The target was 5'-methylthioadenosine/S-adenosylhomocysteine nucleosidase (MtnN) from Buchnera aphidicola subsp. Baizongia pistaciae. Its site combined aromatic and aliphatic side chains on a helical surface with a short strand and lysine-bearing loops. The binder was a 122-residue nanobody.

Target sequence: MKKEIKKNYRIGIIAALQQEVQILFNKLKNYKINKISNITFYIGNIHNIHVVLAKSGVGKVFSGITCALLLQKYKVKFIINIGSAGSLNKNLKPGSIIIPTNVCYHDVNLTAFGYSIGQIKNCPKTFLSNTLMLKLTEKYLFENKIKYQKKLMISGDIFIDTCEKKSLLKKRFPKAIAVDMEAAAIAHVCYQFNIPILIIKSISDSSDINAADNFKYFINLASKNSSLVTINVLQTLFKNTKNILFDNNNRC

Starting nanobody: EVQLLESGGGEVQPGGSLRLSCAASGFTFSSYWISWYRQAPGKQREWVSTITSGGSTNYAESVKGRFTISRDNAKNTLYLQMSSLRAEDTAVYYCATHYDLTSGEYYEFDYWGQGTLVTVKP

Residues were numbered sequentially along each chain, not by an antibody scheme. Initially, the nanobody's CDR1 and CDR2 covered target Y217, F218 and L221, while CDR3 reached across target K93–G95, N144–K147 and K224–L228. All structures and changes in binding were computed predictions, with nothing measured at the bench. Each mutant was compared with its parent, the best design up to that point.

## Mutant 1

W33Y, T102S and E108D were introduced together. In CDR1, W33 had rested against target Y217, F218 and L221; in CDR3, T102 had touched target K224, and E108 target K147. The modelled interaction became much stronger, and this mutant became the parent.

Y33 kept target F218 and L221 but left Y217, S102 stayed against K224, and D108 added a salt bridge to K147. The shorter acid may have placed its charge better, and the smaller ring may have fitted more easily, but their effects were not separated.

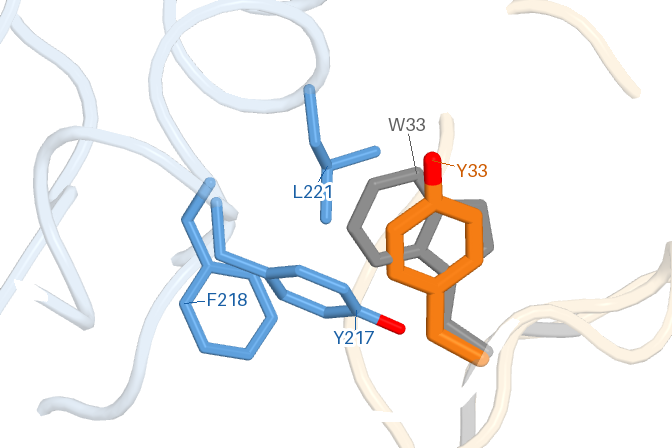
W33Y beside target Y217, F218 and L221, with the old side chain gray, the new one orange and target residues blue. Throughout, dashed lines are the polar contacts of just the one model drawn; a bond that most other predictions lack is treated as absent in the text.

## Mutant 2

L101I, S102L and S103T altered consecutive CDR3 residues. L101 had nestled among target I97, I146, N225 and L228, S102 had touched K224, and S103 had no stable partner. The mutant ranked far lower and was discarded.

I101 kept the backbone hydrogen bond to target N225 and reached K224 and V229, but lost I97. L102 contacted target K224 and L228. Elsewhere, binder Y106 left target N144 and I146, and binder T97 lost its bond to K93. Branching near the backbone at 101, or bulk at 102, may have displaced the loop.

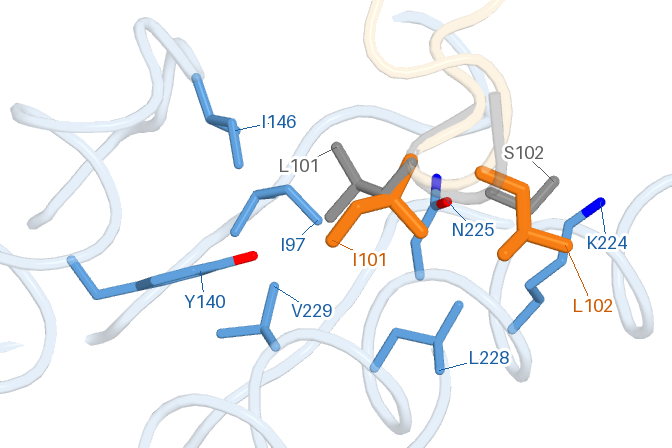
L101I and S102L with nearby target residues, including I97, I146, K224, N225 and L228.

## Mutant 3

S31D and I34M changed CDR1 residues without persistent target contacts, while E61D shortened a framework residue that grazed target N210. Predicted binding was essentially unchanged, and the parent was kept.

D31 and M34 stayed off the interface. D61 lay near the like-charged target D213, binder D110 gained target K147, and binder A96 lost K93. These shifts were apparently minor or offsetting.

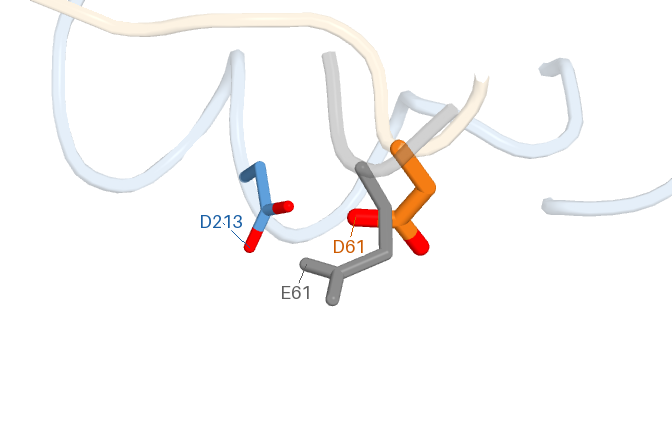
E61D beside target D213.

## Mutant 4

I34M was combined with T50V and T97A. T50 in CDR2 had lain against target Y217 and F218, and T97 in CDR3 had formed a backbone hydrogen bond with target K93. This mutant was slightly inferior by the score and was dropped.

V50 touched only F218, A97 merely brushed K93, and M34 remained out of contact. Looser contact with Y217 or K93 could account for the small decline.

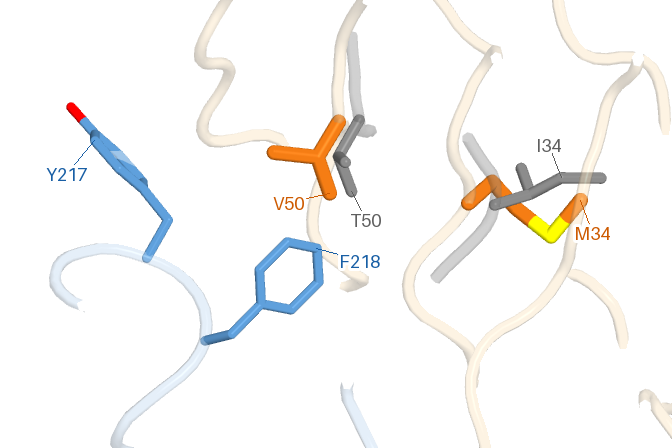
T50V and I34M, with target Y217 and F218.

## Mutant 5

T50V and T97A were next made without I34M, again replacing the threonines beside the target's aromatic pair and K93. The mutant ranked level with the parent, which stayed in place.

Here V50 met both target Y217 and F218, and binder S56 and T57 added contacts with Y217. A97 again only skimmed target K93. Valine is close to threonine in shape, which probably explains why it was tolerated against the rings.

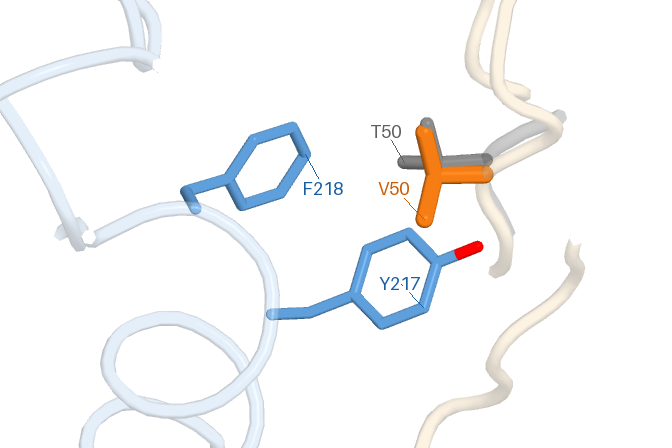
T50V beside target Y217 and F218.

## Mutant 6

T50V and T97A were joined by T52S, Y106V and F109Y. T52 in CDR2 had leaned on target Y217. In CDR3, Y106 had covered target N144 and I146, and F109 had made a backbone hydrogen bond to K93. The combination was predicted to bind better, and all five mutations were carried forward.

S52 formed a backbone hydrogen bond with target Y217, which binder Y33 also regained. V106 moved to target K145, while Y109 kept its bond and added packing against target S96 and K147. V50 and A97 behaved as in mutant 5. Because that pair had been neutral, the gain probably involved the other mutations, although none was isolated.

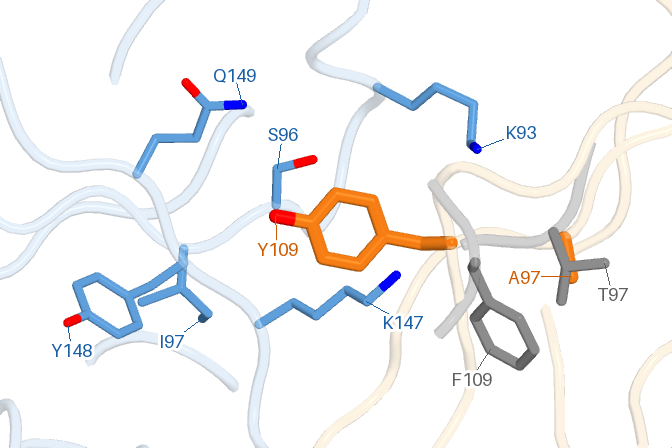
F109Y and T97A with target residues including K93, S96 and K147.

## Mutant 7

I34M and A97S were made in the new parent, where I34 had no lasting target contact and A97 scarcely reached target K93. The modelled interaction held steady, so neither was retained.

S97 restored the backbone hydrogen bond to K93, while binder D108 lost its packing against target K147. Recovering that bond evidently brought no net benefit.

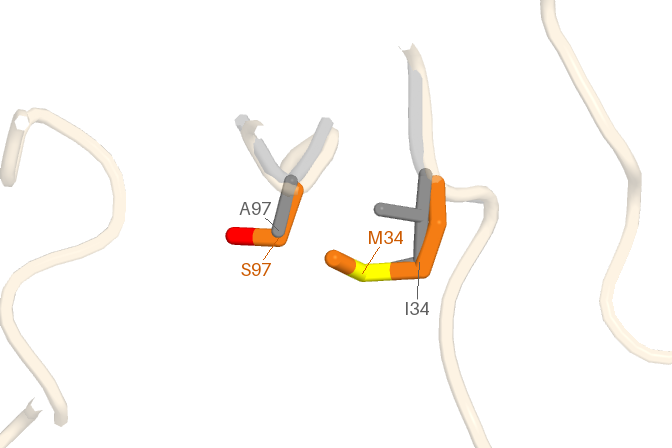
A97S and I34M, with no target residue near enough to draw.

## Mutant 8

I34M was tested alone, at a CDR1 position that did not engage the target. The ranking hardly moved, and the parent stood. Methionine found no partner either, suggesting that both hydrophobic side chains suited this position.

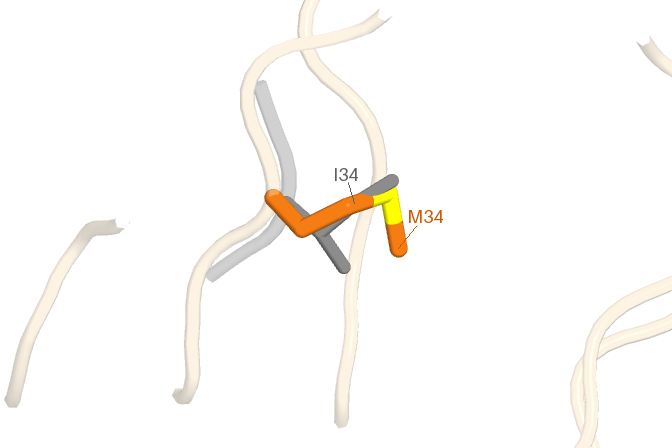
I34M, with no target residue within drawing range.

## Mutant 9

E105D accompanied I34M and A97S. Like I34, E105 in CDR3 lacked a regular partner, while A97 lay at the edge of target K93. The mutant was equivalent by the score and was not adopted.

D105 remained free, S97 only grazed K93 this time, and binder D108 again lost its packing on target K147. Shortening an acid outside the interface seemed to matter little.

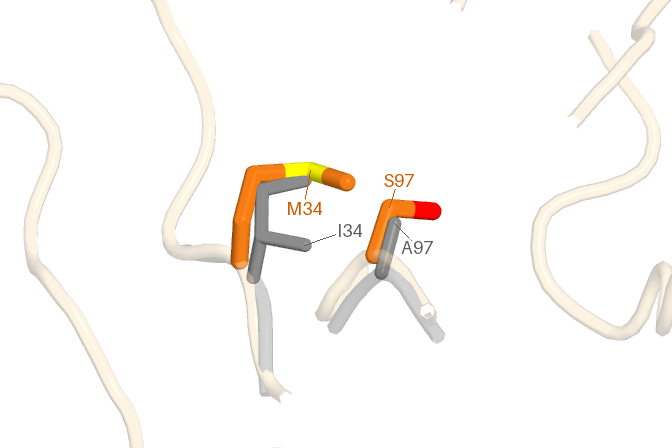
A97S and I34M, without any target residue close enough to show.

## Mutant 10

T57W, A97Q, H98M and Y109Q were combined. T57 in CDR2 had brushed target Y217, and A97 target K93. H98 in CDR3 had packed against target P94 and F218 and hydrogen-bonded to the P94 backbone, while Y109 had engaged target K93, S96 and K147. Predicted binding was far worse, and the mutant was rejected.

The nanobody could not be placed reliably, so no new contacts could explain the loss. Added bulk at 57 or 97, or removal of the rings at 98 and 109, might have contributed.

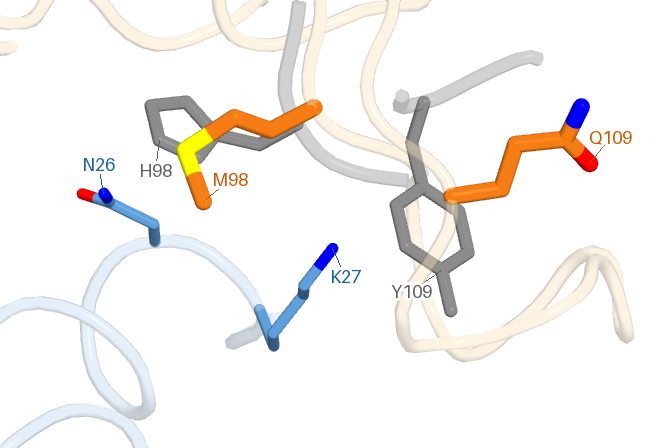
H98M and Y109Q near target N26 and K27, with the parent laid onto the new pose.

## Mutant 11

Y109M was added to I34M and A97S. Of the replaced residues, only Y109 had substantial contacts, with target K93, S96 and K147. The mutant was predicted to bind about as well as the parent, which was retained.

M109 kept the backbone bond to K93 but gave up the packing, and S97 also bonded to K93. Among other shifts, binder N58 and Y99 gained hydrogen bonds to target D213 and K147, respectively. The ring at 109 therefore appeared dispensable in this setting.

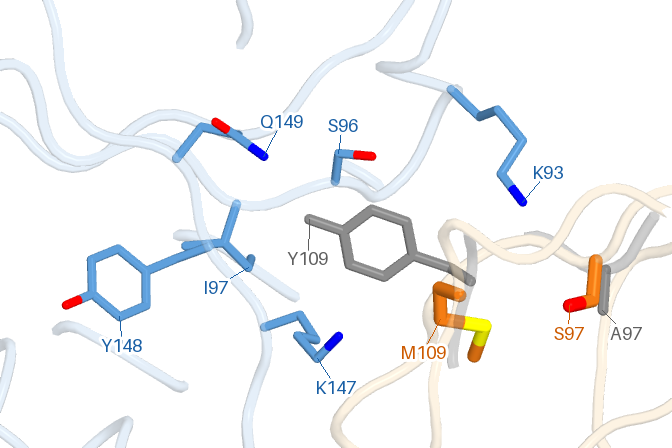
Y109M and A97S with target residues including K93, S96 and K147.

## Mutant 12

This mutant carried I34M, S56T, A96T, A97S and S103T. S56 in CDR2 had made a backbone hydrogen bond to target Y217. In CDR3, A96 had rested on target K93, which A97 only skimmed; I34 and S103 had no steady partners. It ranked slightly higher and became the parent.

T56 kept its bond and also packed against Y217, plausibly through its added methyl group. T96 hydrogen-bonded to K93, as did S97 through a backbone bond, while binder D108 lost its packing on target K147. With I34M and A97S previously neutral and T103 out of contact, T56 and T96 were the likeliest contributors, though neither was tested alone.

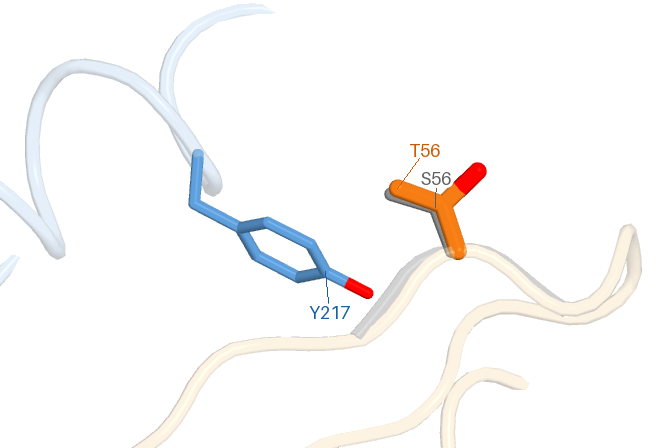
S56T beside target Y217.

## Mutant 13

H98I replaced the histidine that lay against target P94 and F218 and bonded to the P94 backbone. The modelled interaction was about as strong as before, and the histidine was kept.

I98 lost the hydrogen bond but preserved the packing and reached target L221, with some rearrangement of neighboring contacts. Nonpolar contact could apparently stand in for the polar bond.

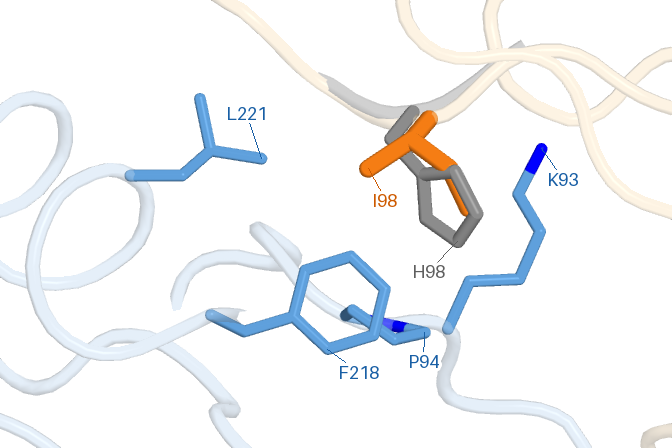
H98I among target K93, P94, F218 and L221.

## Mutant 14

H98E placed an acid at the same position beside target P94 and F218. The mutant was far inferior by the score and was set aside.

No dependable pose emerged from which to read contacts. Since isoleucine had been tolerated, the lost hydrogen bond alone was an unlikely cause. More probably, a carboxylate was costly to bury against nonpolar rings and a backbone carbonyl.

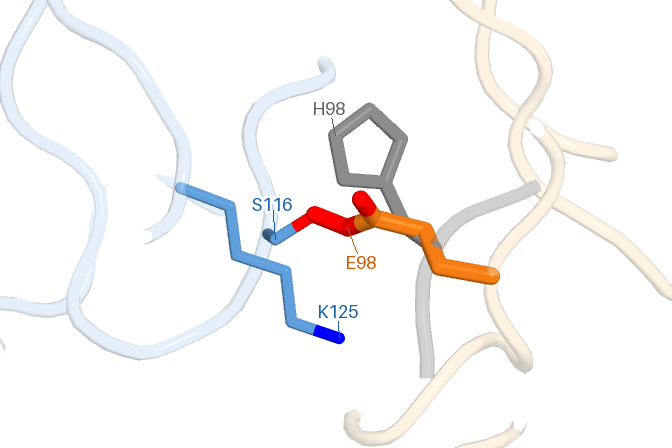
H98E near target S116 and K125, with the parent superimposed on the new pose.

## Final design and target preferences

Mutant 12 was the best design and ranked far above the start. It carried W33Y, I34M, T50V, T52S, S56T, A96T, T97S, T102S, S103T, Y106V, E108D and F109Y, and its interface was predicted with confidence.

Final nanobody: EVQLLESGGGEVQPGGSLRLSCAASGFTFSSYYMSWYRQAPGKQREWVSVISSGGTTNYAESVKGRFTISRDNAKNTLYLQMSSLRAEDTAVYYCTSHYDLSTGEVYDYDYWGQGTLVTVKP

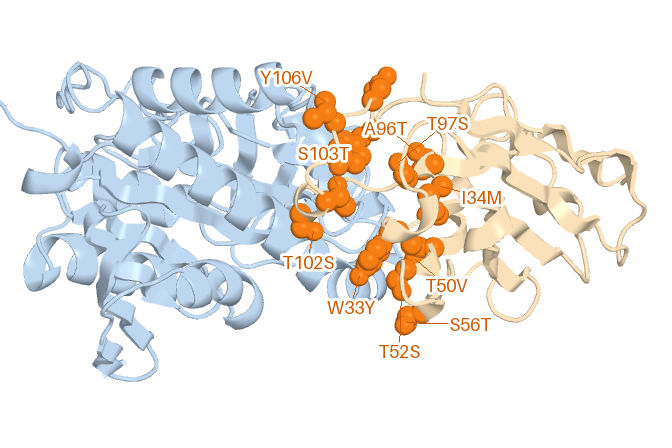
The final complex, with the target pale blue, the nanobody pale orange and side chains differing from the start as orange spheres.

The predictions favored covering target Y217, F218 and L221 with tyrosine at binder position 33, supported by valine or threonine at 50 and small hydroxyl residues at 52 and 56. In CDR3, they favored histidine or isoleucine at 98 against target P94 and F218. Binder Y99 and L101 both packed on target I146 and made backbone bonds to N225, although Y99 was never varied.

The target's lysines were met largely by small polar or acidic residues: K93 by binder T96 and S97, K224 by D100 and S102, and K147 by D110. Most gains came from grouped mutations, so these preferences describe combinations. Conservative changes at binder 34 and 97, and methionine at 109, were tolerated. The predictions disfavored glutamate at 98, the combined replacement of 57, 97, 98 and 109, and added branching and bulk across 101–103.